Remodelling a minibinder against a carboxypeptidase regulatory-like domain

We start with a helical minibinder of 68 residues, which lays its long fourth helix across a carboxypeptidase regulatory-like domain-containing protein from Planctomycetota.

Here is the target: MASLGLFLASGCSEGPELGIVSGTVKLQGQAVPFAYVMFQPVDPPGTYGAAYTKADGTYELRFSESRNGATLGKHQVKIRTASTDEIQVEDKNTGLMVTPELPKGYQGRLEFEFDRTVASGSNAHDFDLDPTKVPKPAKTSGTRRVRRAAFLP

And here is the starting binder: SLRERIDAIFAKYEDPEKARQALAKVPPEEVEALLEGAELTDFQQDIIEHAAVLQANREVEEAERAAQ

Predicted structure:
Amino acid sequence: MASLGLFLASGCSEGPELGIVSGTVKLQGQAVPFAYVMFQPVDPPGTYGAAYTKADGTYELRFSESRNGATLGKHQVKIRTASTDEIQVEDKNTGLMVTPELPKGYQGRLEFEFDRTVASGSNAHDFDLDPTKVPKPAKTSGTRRVRRAAFLP
Amino acid sequence: SLRERIDAIFAKYEDPEKARQALAKVPPEEVEALLEGAELTDFQQDIIEHAAVLQANREVEEAERAAQ
Repeated sequence: MASLGLFLASGCSEGPELGIVSGTVKLQGQAVPFAYVMFQPVDPPGTYGAAYTKADGTYELRFSESRNGATLGKHQVKIRTASTDEIQVEDKNTGLMVTPELPKGYQGRLEFEFDRTVASGSNAHDFDLDPTKVPKPAKTSGTRRVRRAAFLP
Repeated sequence: SLRERIDAIFAKYEDPEKARQALAKVPPEEVEALLEGAELTDFQQDIIEHAAVLQANREVEEAERAAQ
């Protein structure tokens, strides 16, 4: 229910305070393109900052269309790699869509978890993916959508 | 149709941020209806989820701004 008026909002004039978060995602020193990076706050839980890595493996979290970053505090970071057949770029010499060179050991779609803290100001968080350290697959997180935001009156 | 529109958005698979930006222009109710009826790849589903997160965060920002 939209109890609406009541939200929590604790009085900062610009919305929640955010830290700017950027960095790289690599696997064995090579850039991981198109990885989905999600910073999920954990105490207290709340909304996420998220981004996709670019072809060079860099990312900058986006909080909304107008603001970058994530809320301050501890986050559980989830990084999902894309299936190999879904990574396509245009070869500028031929115009054909090709799979770019992917890191050695790239194993398609996996989910990695990390813990990070976001402070005010700028935060650089780099991730080195290691497929041998992937947690046991917990298929439960795949059903969580941001449903609560979608149909507010 | 809405399905044709989603297919056109994802025809440019080389840049998920551009696909997300295109989805952000579709009313959320139309996106939700498509999600219930579509076979989406995991990649497409992640992009749609990301767009929904950004919309939710905008609503938080607007609520706090209105409460100034």

The middle of that helix lies over the target's Tyr36, Tyr48 and Tyr52. Acidic side chains at one end meet the target's Arg80 and Arg109, while the other end follows the target loop from Arg62 to Arg67. The binder's second helix adds contacts alongside.

All structures and outcomes here are computed, and none has been tested by experiment. We compare each mutant with the best design so far, which we call the reference. Mutations always name binder positions.

We begin with E29P+D46F+I48A. Glu29 and Ile48 have no lasting target contact, but Asp46 forms salt bridges with the target's Arg80 and Arg109. This mutant is predicted to be a weaker hit than the reference, and it cannot be placed reliably. Phenylalanine cannot pair with those arginines, which is one likely cost, and proline may also disturb the third helix.

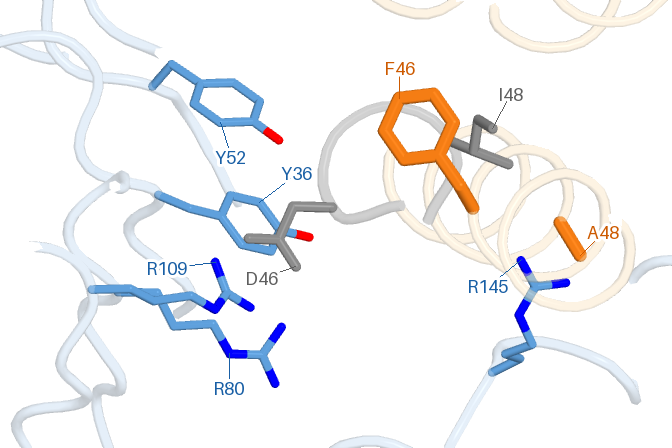
D46F and I48A laid onto the reference pose near the target's Tyr36, Tyr52, Arg80 and Arg109, with old side chains gray, new ones orange and target residues blue. Each close-up shows one of several predicted models, with close polar atoms joined by dashes; a bond that most other predictions lack is treated as absent in the text.

Next comes F43D+E64Q. Phe43 rests against the target's Ala82 and Glu86, and Glu64 hydrogen-bonds to the backbone of its Gly15. Once these mutations are introduced, the predicted interaction strengthens. Asp43 now hydrogen-bonds to both the side chain and backbone of the target's Ser83, while Gln64 lies against its Gly15 and Pro16. The new bonds may outweigh having a negative charge near Glu86, though either mutation could contribute. This becomes the reference.

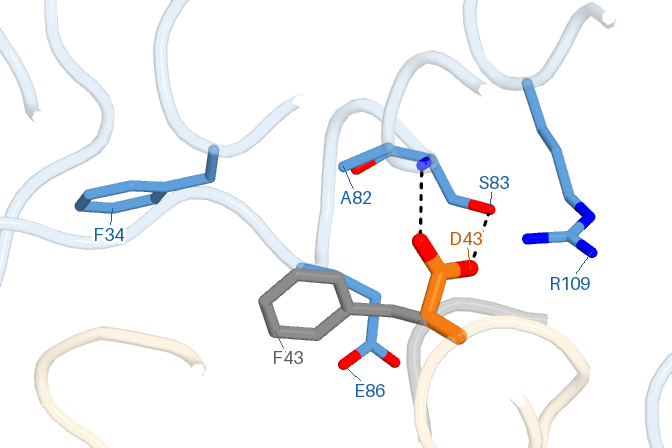
F43D beside the target's Ala82, Ser83, Glu86 and Arg109.

In I47L+E61K, we change Ile47, which touches the target's Tyr52, and Glu61, which hydrogen-bonds to its Ser64 and lies against Arg67. With these in place, the binder is expected to underperform the reference by a wide margin. No dependable binding arrangement emerges. A lysine beside Arg67 could well be repelled, although the altered shape at 47 may matter too.

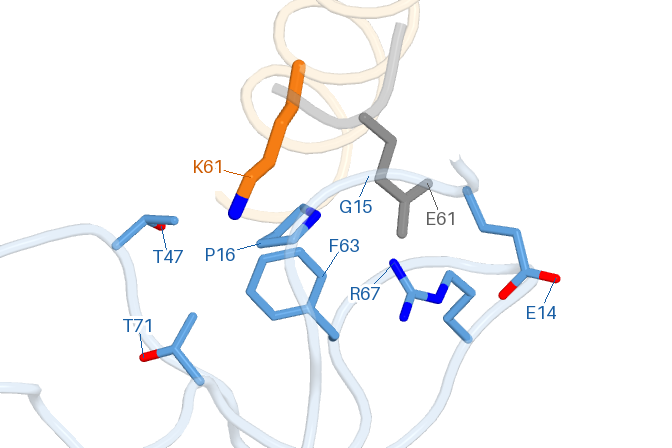
E61K laid onto the reference pose near the target's Gly15, Phe63 and Arg67.

Now take L40F+N57D+V60S. Leu40 and Val60 only graze the target, whereas Asn57 hydrogen-bonds to its Thr47 and to the backbone of Tyr48 and Phe63. The modelled complex seems much more loosely bound, with its geometry uncertain. Asparagine both donates and accepts hydrogen bonds, while aspartate's side chain only accepts, so that network may be broken.

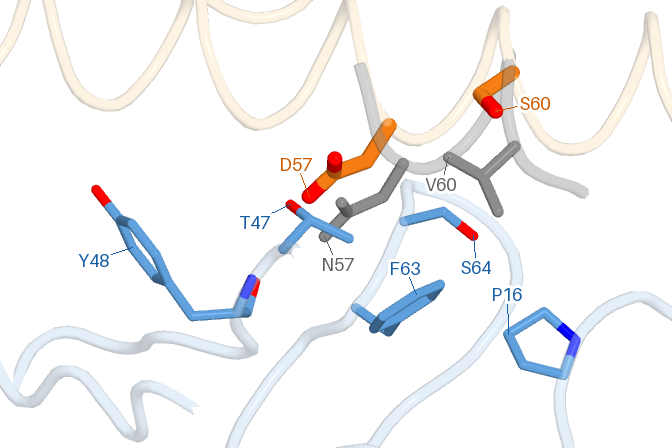
N57D and V60S laid onto the reference pose near the target's Pro16, Thr47, Tyr48 and Phe63.

P16E+L54N changes Pro16, which sits against the target's Phe34 and Tyr52, and Leu54, which lines its loop from Arg62 to Ser64. As a result, a great deal of predicted affinity is lost, and the binder finds no convincing position. Both mutations put polar groups where nonpolar side chains covered the target, so either could be responsible.

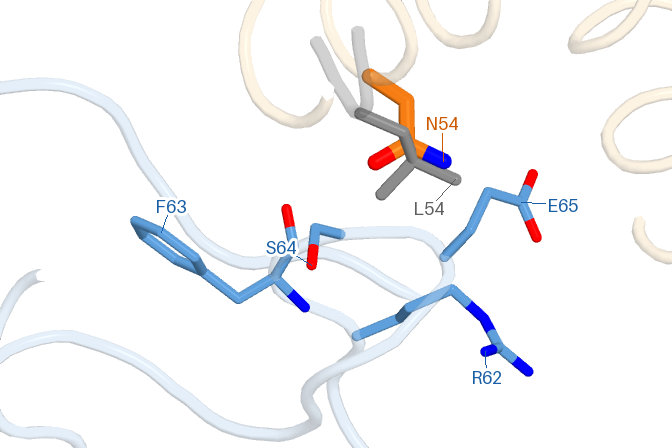
L54N laid onto the reference pose beside the target's Arg62, Phe63 and Ser64.

With E49D+N57D, we return to Asn57 and its hydrogen bonds, and also shorten Glu49, which reaches the target's Tyr48 and Arg80. The mutant is a far weaker hit in the prediction, with no trustworthy pose. Asp49 may fall short of its partners. N57D has now appeared in two large losses, which makes it a suspect, though it is not tested alone.

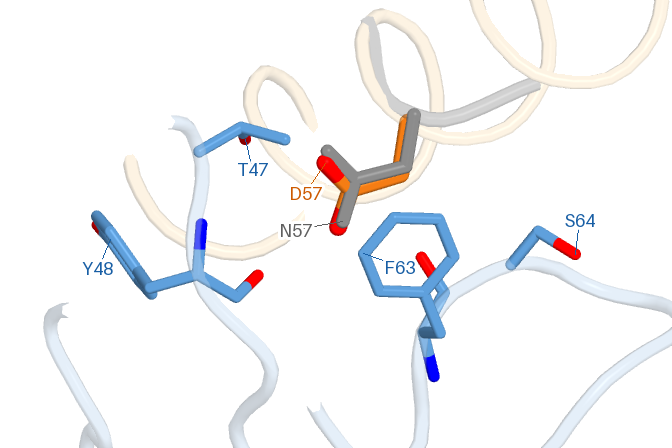
N57D laid onto the reference pose among the target's Thr47, Tyr48, Phe63 and Ser64.

Consider E36K+D42S+R58L. Glu36 brushes the target's Arg148 and Arg58 its Ser64, while Asp42 forms a salt bridge with its Arg109. Once these mutations are made, the computed interaction weakens sharply, and the placement is unresolved. Serine gives up the salt bridge, and Lys36 brings positive charge toward an arginine-rich tail, so electrostatics is a plausible cause.

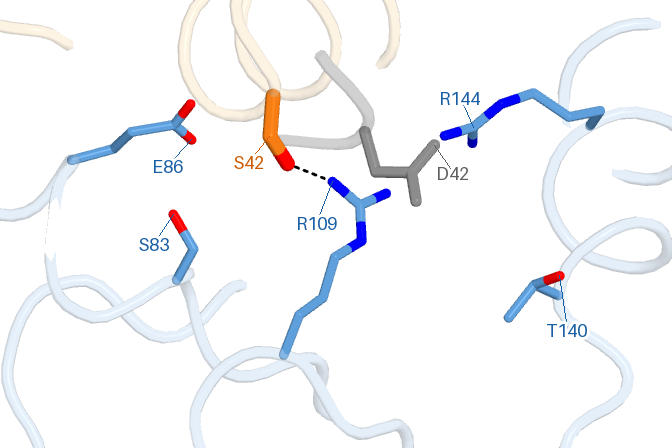
D42S with the target's Ser83, Glu86, Arg109 and Arg144.

L40Q+Q64N alters Leu40, at the edge of the target's Thr143, and Gln64, which lies against its Gly15 and Pro16. This binder appears, in the model, to fall far below the reference, and its position is uncertain. Asparagine may lack the reach, or suit the helix less well, but such modest contacts do not readily explain so large a drop.

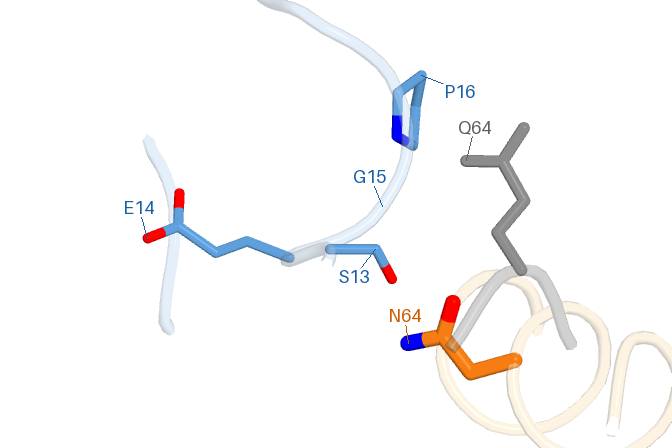
Q64N laid onto the reference pose near the target's Glu14, Gly15 and Pro16.

In L35F+L40H+R65S, Leu35 has no regular partner, and Leu40 and Arg65 just skim the target's Thr143 and Ser13. The complex is predicted to be much more loosely bound, with no reliable arrangement. The contacts offer little explanation. Every mutant at Leu40 has fared badly, so it may support the binder's own fold, but other mutations always accompany it.

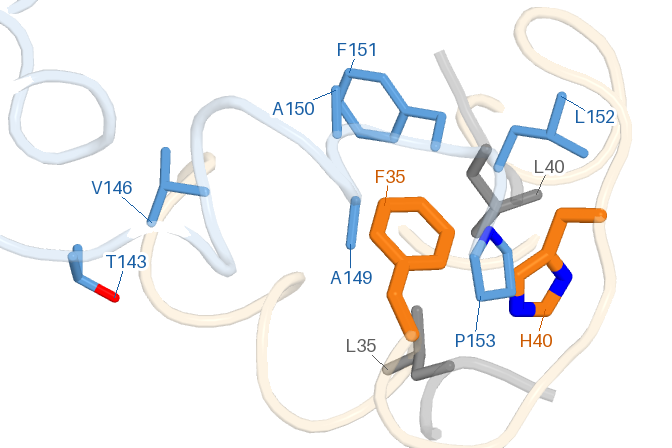
L35F and L40H near the target's Thr143, Val146 and Phe151.

We turn to L35H+E36V+D43E. Leu35 and Glu36 make little or no target contact, while Asp43 holds the hydrogen bonds to the target's Ser83. Predicted affinity falls steeply, and the binder cannot be positioned with confidence. The longer glutamate may fit less well, or the other mutations may unsettle the third helix; we cannot separate these.

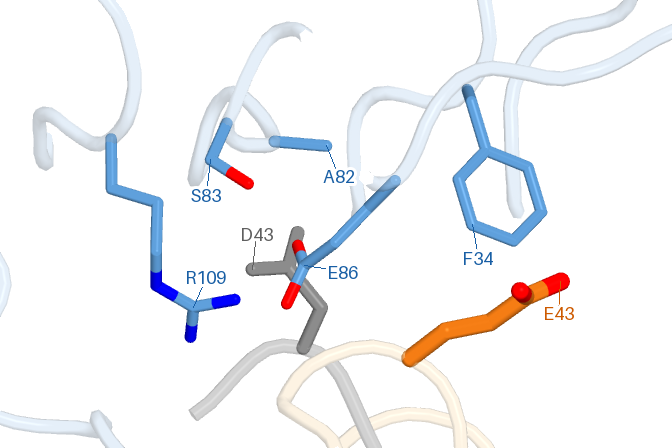
D43E near the target's Ala82, Ser83, Glu86 and Arg109.

Q45R+V53I changes Gln45, which has no consistent contact, and Val53, which sits on the target's Tyr48. The mutant is predicted to be a stronger hit than the reference. Ile53 stays on Tyr48, Arg45 lightly touches the target's Thr140, and Asp43 loses contact with its Ala82. Isoleucine's extra carbon may cover the ring better, though the contacts do not settle the cause. We carry both mutations forward.

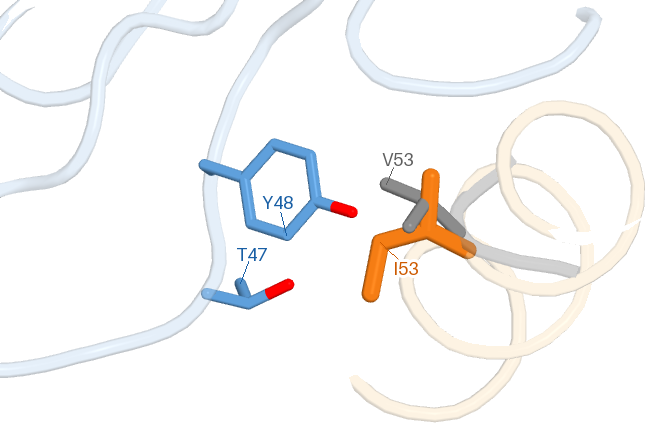
V53I beside the target's Thr47 and Tyr48.

Now we have E14K+E36D+H50F. The binder's Glu14 lies against the target's Gln88 and Met97, Glu36 is free of contacts, and His50 sits among the target's Tyr36, Ala50 and Tyr52. Once these mutations are in, the predicted interaction strengthens greatly.

Phe50 keeps the histidine's neighbours and also reaches the target's Ala51 and Arg62. Lys14 keeps the same partners, and Asp36 has none. Elsewhere, the binder's Glu17 pairs with Arg62, and its Ala56 meets the target's Phe151. A larger, less polar ring probably suits this aromatic patch, and lysine may suit the acidic stretch around Gln88, but no mutation is isolated. This is our new reference.

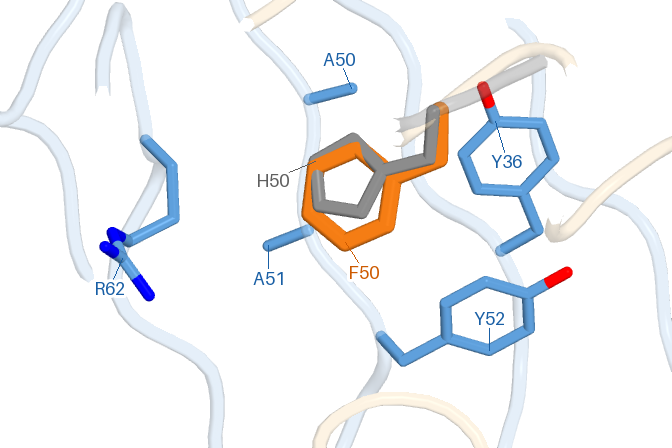
H50F among the target's Tyr36, Ala50, Ala51, Tyr52 and Arg62.

In D15N+A33D+Q64F, Asp15 touches the target's Phe34, Ala33 has no partner, and Gln64 is by now hydrogen-bonded to the backbone of the target's Gly15. The binder is predicted to underperform the reference. Phe64 lies on Gly15 and Pro16 without that bond, Asn15 only grazes Phe34, Asp33 stays free, and Ala56 leaves the target's Phe151. These small losses may add up, but no single cause stands out.

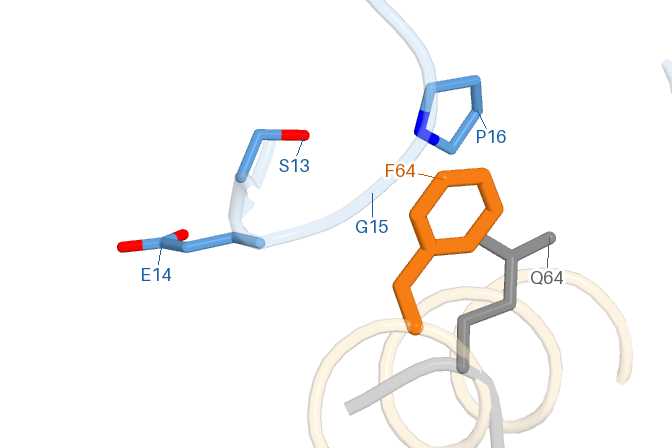
Q64F beside the target's Glu14, Gly15 and Pro16.

K18R+L35Y+A56Q replaces Lys18 and Leu35, neither in steady contact, and Ala56, which sits against the target's Phe151. The modelled complex seems more loosely bound. Arg18 stays free, while Tyr35 lies along the target's Arg144 to Val146 and hydrogen-bonds to the backbone there. Gln56 loses Phe151, perhaps because a small side chain fits better. Added contacts evidently do not guarantee a better prediction.

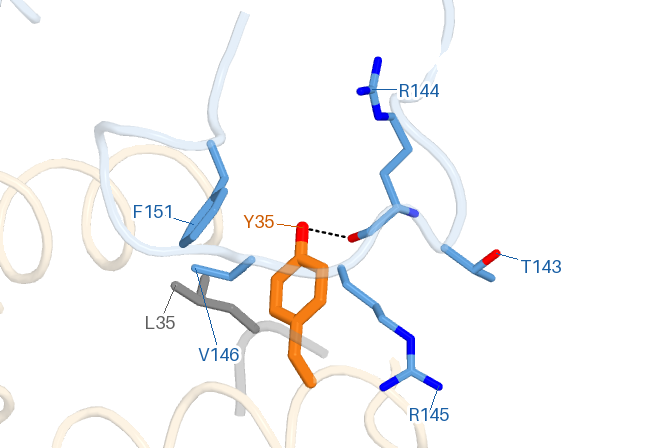
L35Y beside the target's Arg144, Arg145 and Val146.

Then comes D43E+L54Y+R65H. In this reference, Asp43 bonds to the target's Ser83 and pairs with its Arg109, Leu54 lines the loop around its Phe63, and Arg65 forms a salt bridge with the target's Glu14. A large amount of predicted affinity is lost.

Glu43 keeps the aspartate's bonds and Tyr54 adds one to Arg62, but His65 loses the salt bridge and the whole binder shifts. Its Glu17 and Phe50 both let go of Arg62, and Asp15 leaves the target's Phe34, despite new contacts elsewhere. The bulky tyrosine may displace the helix. Glu43's preserved bonds make it harder to blame, though both mutants carrying it fare poorly.

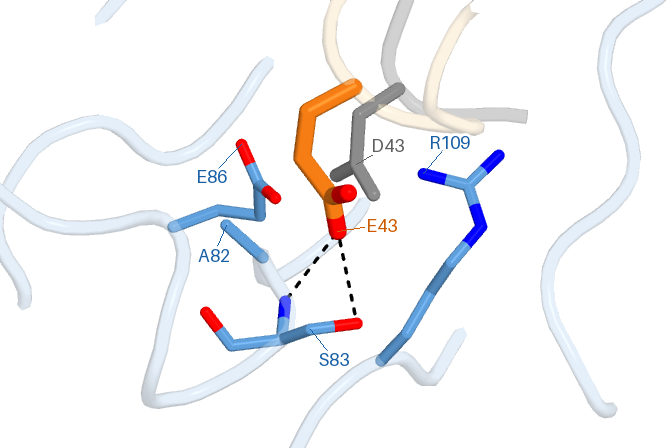
D43E with the target's Ala82, Ser83, Glu86 and Arg109.

I47V+V60K changes Ile47, on the target's Tyr52, and Val60, which has no lasting contact. The result is a weaker predicted hit. Val47 still touches Tyr52, with a backbone hydrogen bond, and Lys60 finds no partner. The binder's Thr41 gains a bond to the target's Glu86, but Glu17 loses Arg62 and Gln64 loses its close fit to Gly15. A smaller side chain may seat the helix slightly differently.

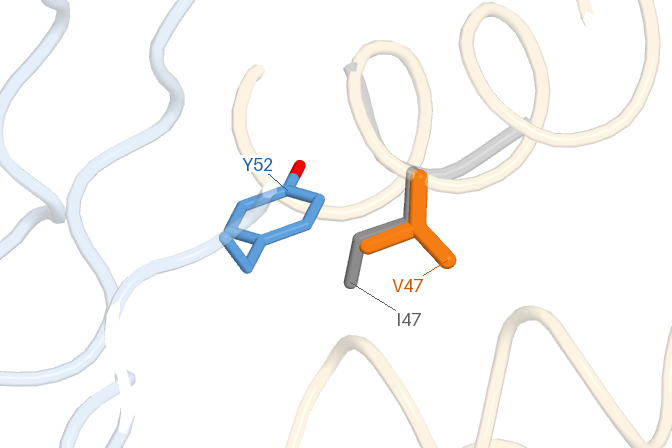
I47V beside the target's Tyr52.

With E32A+Q64F, we replace Glu32, which brushes the target's Arg148, and again Gln64, bonded to its Gly15. The predicted interaction persists essentially unaltered, so we keep the reference. Ala32 makes no contact, Phe64 covers Gly15 and Pro16, and Asp15 slips off the target's Phe34. Phenylalanine thus seems tolerable at 64, which suggests that D15N or A33D contributed to the earlier loss.

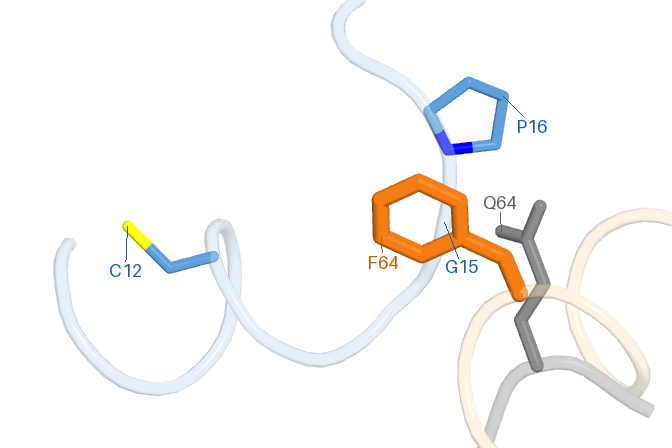
Q64F near the target's Cys12, Gly15 and Pro16.

The best design overall therefore carries E14K+E36D+F43D+Q45R+H50F+V53I+E64Q. It is predicted to bind far better than the starting design, and its interface is modelled with confidence.

Here is its sequence: SLRERIDAIFAKYKDPEKARQALAKVPPEEVEALLDGAELTDDQRDIIEFAAILQANREVEEAQRAAQ

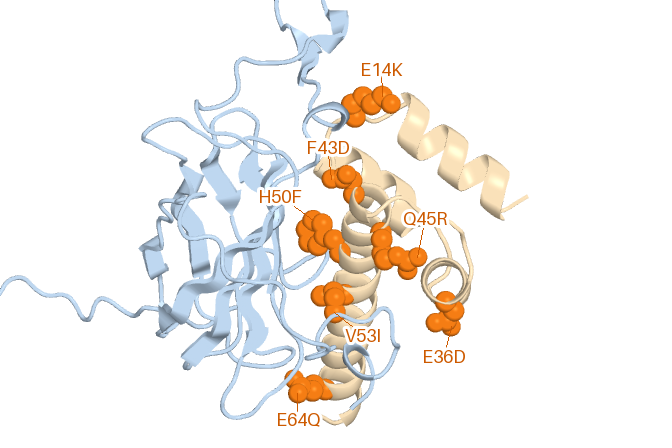
The final complex, with the target pale blue, the binder pale orange and side chains that differ from the start as orange spheres.

So what does this target want? Bearing in mind that the mutations came in groups, the predictions favor a helix with a nonpolar middle: phenylalanine at 50 among the target's Tyr36 and Tyr52, isoleucines at 47 and 53 on its tyrosines, and leucine at 54 against its Phe63 loop. The binder's Pro16 against Phe34 and Tyr52, and a small Ala56 beside Phe151, extend that surface.

Around it, they favor matched polar groups. Aspartates at 42, 43 and 46 face the target's Arg109, with Asp46 also reaching Arg80 and Asp43 bonding to Ser83. Asparagine at 57 ties into the target's backbone, and the binder's Glu17, Glu61 and Arg65 pair with the target's Arg62, Arg67 and Glu14, respectively. Position 64 appears to accept glutamine or phenylalanine.

The predictions argue against removing or reversing the acidic charges facing those arginines, putting aspartate at 57, making 16 polar, or giving 54 a polar or bulkier side chain. They also suggest caution at Leu35 and Leu40, where every mutant loses predicted affinity even though these leucines hardly contact the target.